# Fitting a nanobody to a nucleotidyl transferase domain protein

A surface that mixes hydrocarbon side chains with acids and exposed backbone poses a chemical problem: a binder must cover the greasy parts while compensating the polar groups for any water it displaces. Here that surface belongs to a polymerase nucleotidyl transferase domain-containing protein from *Gordonia rhizosphera*, and the binder is a nanobody.

Target sequence: MTRTNFCPATTIDGVDEAQMTVTADTTRLRGALATHADEVAEALSAAGVVHAHLFGSVARGDASADSDIDIYVVFSDTTPGRILMTTGGLTERLRRITNVRVDVVDETLGDPRVLETARKDLIPLESILT

Starting nanobody: QVQLQESGGGLVQPGGSLRLSCAASGDVSNAKAMGWYRQSPGKQRELVATIGKSGSTLHVYSVKGRFTISRENAKNAWYLQMNSLKPEDTGVYYCHAAFGFRTSSWGQGTQVTVSS

Co-folded model of the target and the binder:
Amino acid sequence: MTRTNFCPATTIDGVDEAQMTVTADTTRLRGALATHADEVAEALSAAGVVHAHLFGSVARGDASADSDIDIYVVFSDTTPGRILMTTGGLTERLRRITNVRVDVVDETLGDPRVLETARKDLIPLESILT
Amino acid sequence: QVQLQESGGGLVQPGGSLRLSCAASGDVSNAKAMGWYRQSPGKQRELVATIGKSGSTLHVYSVKGRFTISRENAKNAWYLQMNSLKPEDTGVYYCHAAFGFRTSSWGQGTQVTVSS
Repeated sequence: MTRTNFCPATTIDGVDEAQMTVTADTTRLRGALATHADEVAEALSAAGVVHAHLFGSVARGDASADSDIDIYVVFSDTTPGRILMTTGGLTERLRRITNVRVDVVDETLGDPRVLETARKDLIPLESILT
Repeated sequence: QVQLQESGGGLVQPGGSLRLSCAASGDVSNAKAMGWYRQSPGKQRELVATIGKSGSTLHVYSVKGRFTISRENAKNAWYLQMNSLKPEDTGVYYCHAAFGFRTSSWGQGTQVTVSS
């Protein structure tokens, strides 16, 4: 019987090989944002986003062909009803701009347990858009 | 343009309290939101709390019920009351004024250390 052992990307003490090597799909998805940086920034501004991070596989560098771009956002207006509508509209606009799957999550509507896990992977979105 | 200055950081034992203050030295009337972020060693700067123009507030789950953001428009200032402090709250705390997604101002940061 053959078992597949987990082979973690972080096997070298003091150096994280996964941070030096990202998948081709990670580069492609980050590039979809960077190529359209001004339109992405305008969409975020128009939605009232004051801060944003990538999280998930694109932020970790281990995205695959089927991965979504996951974005954590902070809105200037935290009224819950407005956030639901604004998040949906922003998601649709970003998908049209980038032509890839994008998911937008915020602190108010997100599951606290999912958000806590996501915070381990955060990369400032501005670092990708410059 | 707008300069932000934090005060009130320091060393405190677990369970203690601190009050952070942020003073702005310019026009923040156009700010859409004001907030506090923190950066722990080896991690990215993360949101702690924000307060919008309407007075609506948001506190991240890990500080909810312990931290309270407030603002005093007449003094161009906002505050973070931090109660029941834990070692996990240790970090550099930055105040933030946002005028848009790419248009914001940050303070220099104030160290908060929670240790026995």

All structures and shifts in binding come from computation, not experiment. Each round mutates the parent sequence, the best design so far. Numbering runs sequentially along each chain and follows no antibody scheme.

## Round 1

Q: What does A98->F do in the binder's CDR3 loop?

A: It is predicted to boost binding and enters the parent sequence. Alanine touches target V50, whereas phenylalanine reaches both V49 and V50. The ring plausibly buries more hydrophobic surface, although contacts also shift elsewhere.

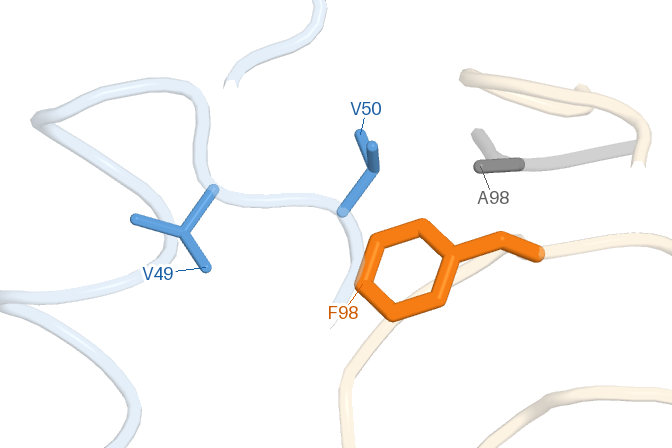
A98->F beside target V49 and V50, with the old side chain gray, the new one orange and target residues blue. Here and below, any dashes link polar atoms that lie close in one sampled model; the text goes by what most predictions agree on, which may be fewer bonds.

## Round 2

Q: How does S56->N in CDR2 fare?

A: Predicted binding is weaker, so serine stays. Its hydrogen bond to target T78 gives way to one from asparagine to the S76 backbone, and binder L58 also loses T78. The new bond apparently does not repay these losses.

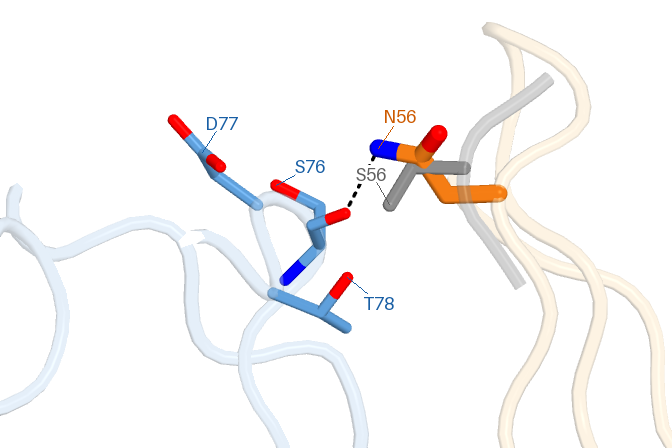
S56->N near target S76, D77 and T78.

## Round 3

Q: What follows from pairing F101->Y with R102->Y in CDR3?

A: The modelled interface deteriorates sharply, and neither is kept. Position 101 gains target A41 and S45 but loses V49 and A52. Y102 hydrogen-bonds to target D38, giving up arginine's salt bridge there and its bonds to the A37 and L129 backbones. Losing the charge may matter, but the two effects are not separated.

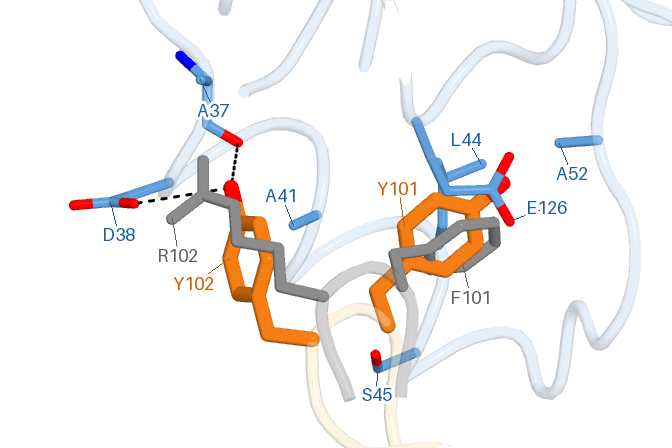
F101->Y and R102->Y among target residues including D38, A41, L44 and S45.

## Round 4

Q: What happens with F98->L in CDR3?

A: The variant is expected to be a much weaker binder and is dropped. Phenylalanine rests against target V49 and V50, while the leucine variant cannot be placed reliably. Its contacts are unknown, but hydrophobicity alone seems insufficient here.

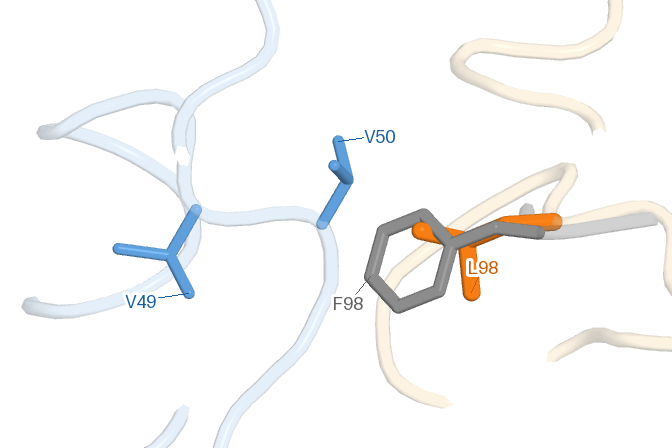
F98->L overlaid on the parent's pose, beside target V49 and V50.

## Round 5

Q: How do S56->P and T57->G act together in CDR2?

A: They are predicted to diminish binding and are discarded. Serine's hydrogen bond to target T78 disappears, as does threonine's slight touch there, and neither replacement holds a contact. Both may also reshape the loop, since proline restricts a backbone and glycine loosens it.

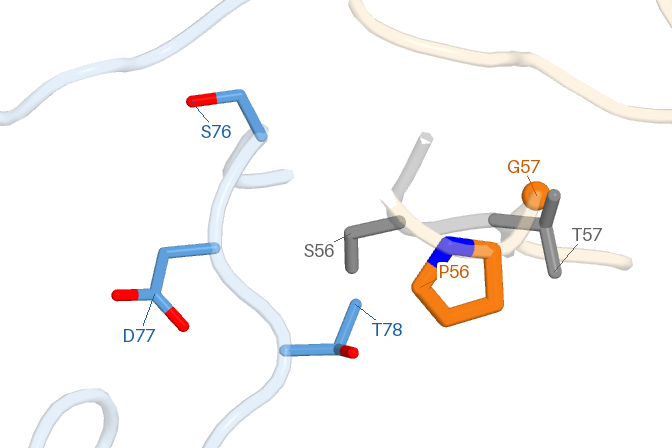
S56->P and T57->G near target S76, D77 and T78.

## Round 6

Q: What does reversing a CDR3 charge with R102->E do?

A: Predicted binding is far weaker, so arginine remains. It pairs with target D38 and donates hydrogen bonds to the A37 and L129 backbones. The variant has no dependable modelled position, but glutamate would probably repel D38 and cannot donate those bonds.

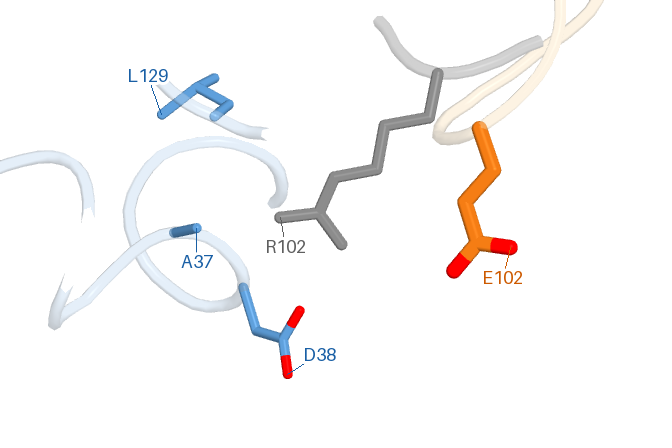
R102->E overlaid on the parent's pose, with target A37, D38 and L129.

## Round 7

Q: How does the design respond to F101->L in CDR3?

A: The modelled interface deteriorates greatly, and the parent sequence stands. Phenylalanine nestles against target L44, V49 and A52. With leucine the binding arrangement is uncertain; perhaps a smaller, branched side chain fills this space poorly.

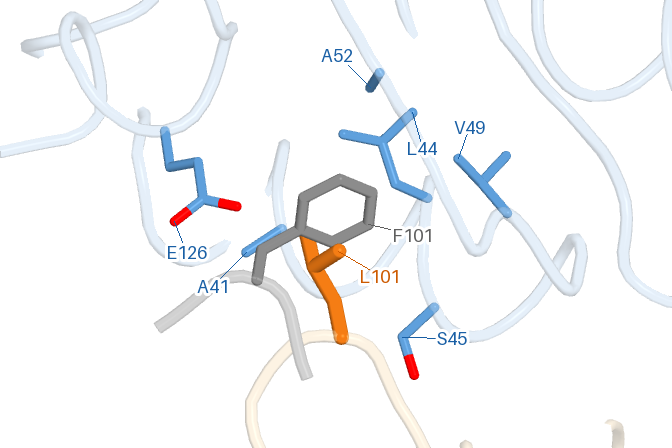
F101->L with target residues including L44, V49 and A52.

## Round 8

Q: What is the effect of R102->G in CDR3?

A: It is predicted to diminish binding severely and is rejected. Arginine's bonds to target A37, D38 and L129 vanish, and glycine only grazes E126 and T130. A new hydrogen bond from binder Q44 to the target L122 backbone apparently cannot compensate.

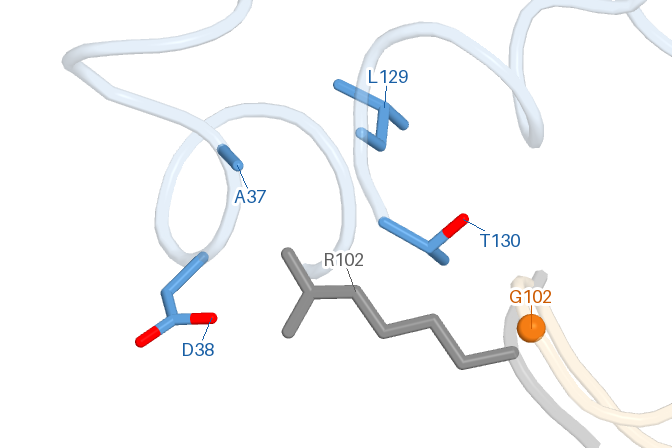
R102->G near target A37, D38, L129 and T130.

## Round 9

Q: What comes of combining S56->N in CDR2 with F98->S in CDR3?

A: This design is expected to be a far weaker binder and is set aside. N56 skims target D77, T78 and T79 without serine's hydrogen bond, while S98 keeps target V50 but loses V49. S56->N alone costs less, suggesting that the small polar residue at 98 adds to the damage.

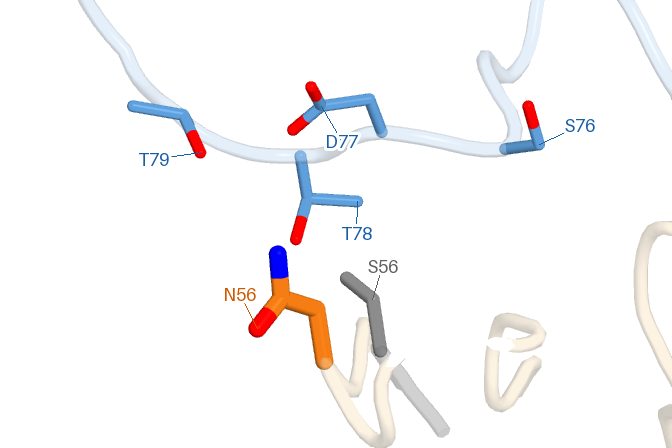
S56->N alongside target S76 through T79.

## Round 10

Q: Where does S56->R in CDR2 lead?

A: Predicted binding is stronger, and R56 joins the parent sequence. Serine's bond to target T78 is replaced by one to the T78 backbone, and arginine also lies against D77. Binder K53 and S54 gain hydrogen bonds to D77 too. A positive charge probably suits this acidic loop, though no salt bridge appears.

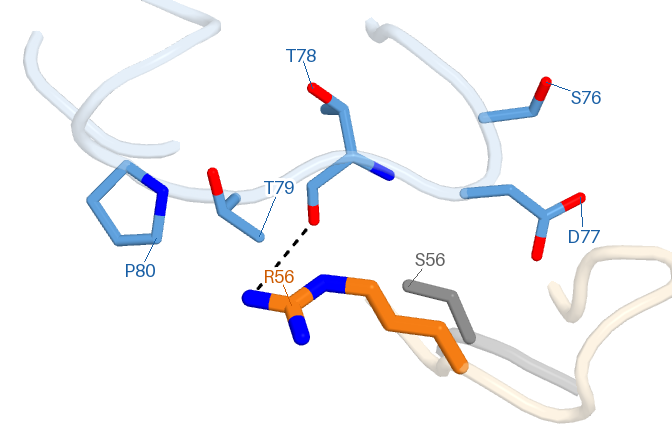
S56->R alongside target S76 through P80.

## Round 11

Q: What does T103->P do in CDR3?

A: The modelled interface deteriorates, so threonine is retained. Proline touches target T130, where threonine has no lasting contact, but binder R102 loses its salt bridge to D38 and its bond to the L129 backbone. Proline may pull its neighbor out of alignment.

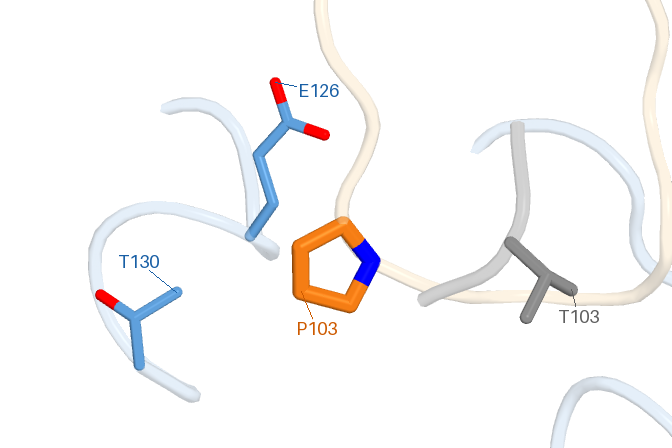
T103->P near target E126 and T130, with the parent overlaid on the new pose.

## Round 12

Q: What if N30->G in CDR1 accompanies T103->P?

A: Predicted binding is much weaker, and both are dropped. Neither position holds a target contact before or after, though binder R102 again loses its bond to target L129. The contacts do not explain why the pair fares worse than proline alone.

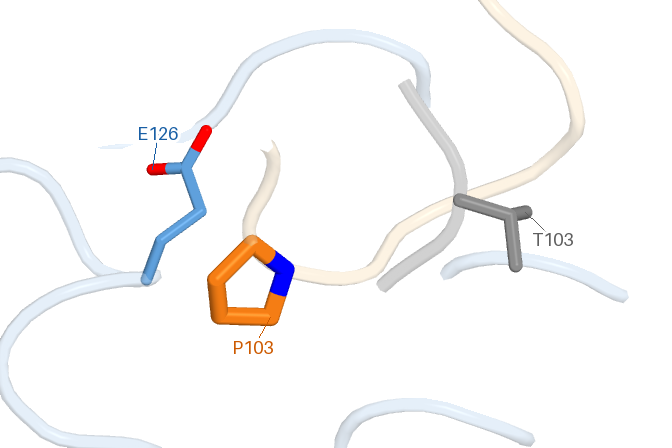
T103->P near target E126, with the parent overlaid on the new pose.

## Round 13

Q: How does T50->V in CDR2 fare?

A: Predicted binding is essentially unchanged, and the parent sequence stays. Threonine brushes target V74, valine brushes target V50 and V74, and binder R56 picks up T79. Swapping a hydroxyl for a methyl seems to matter little at so light a contact.

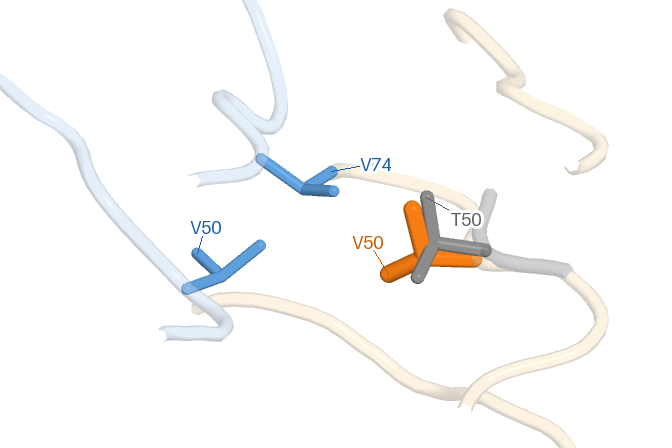
Binder T50->V beside target V50 and V74.

## Round 14

Q: What results from F98->A together with F101->Y in CDR3?

A: The modelled interface improves, and both mutations are carried forward. A98 keeps target V50 but releases V49. Y101 retains target L44 and V49, loses A52, and adds A41, S45, H51 and a hydrogen bond to E126. Binder R45 and R56 gain hydrogen bonds to target H53 and T79, respectively. Alanine may leave room for tyrosine to settle, but neither mutation can be credited alone.

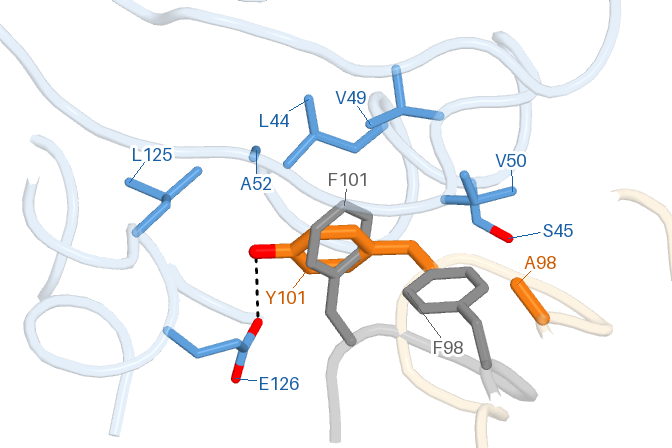
F98->A and F101->Y among target residues including L44, V49, V50 and E126.

## Round 15

Q: What does T57->S do in CDR2?

A: It is predicted to diminish binding greatly, so threonine stays. Its faint touch on target T78 disappears, and binder R56 loses both its packing against T78 and its hydrogen bond to T79. Threonine's branched side chain may help hold the loop in shape.

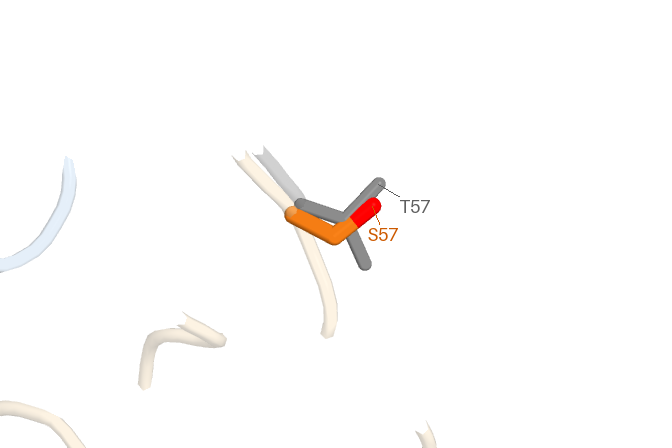
T57->S, with no target residue near enough to draw.

## What the target wants

The best design, from round 14, is: QVQLQESGGGLVQPGGSLRLSCAASGDVSNAKAMGWYRQSPGKQRELVATIGKSGRTLHVYSVKGRFTISRENAKNAWYLQMNSLKPEDTGVYYCHAAFGYRTSSWGQGTQVTVSS

It differs from the start by S56->R and F101->Y, has a confidently modelled interface, and is expected to be a much stronger binder.

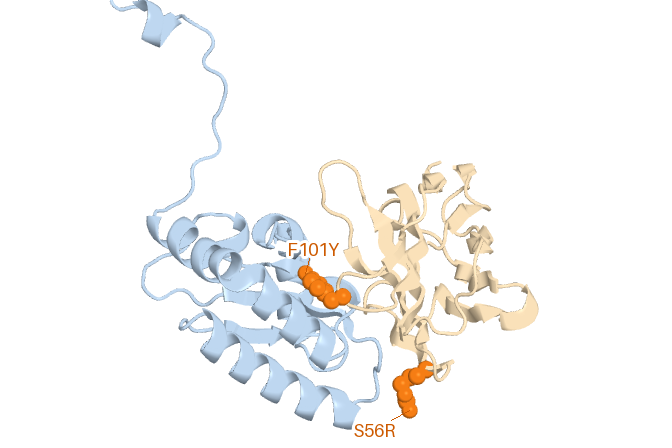
The final complex, with the target pale blue, the binder pale orange and the side chains changed from the start as orange spheres.

In CDR3, the predictions favor an aromatic ring at 101 against target L44 and V49, and arginine at 102, which pairs with target D38 and E126 in the final model. Positions 98 and 101 seem best chosen together: phenylalanine at 98 helps alongside F101, but A98 with Y101 is preferred.

In CDR2, they favor arginine at 56 against target T78 and T79, with threonine beside it at 57. Positions never varied supply further contacts: binder Y37 and W106 meet target H51, binder L47 meets V74, and binder L58, V60 and Y61 meet E107.

The predictions argue against leucine at 98 or 101, glutamate or glycine at 102, asparagine at 56, serine at 57 and proline at 103. Those last two suggest that a residue with little contact of its own can matter by positioning its neighbor.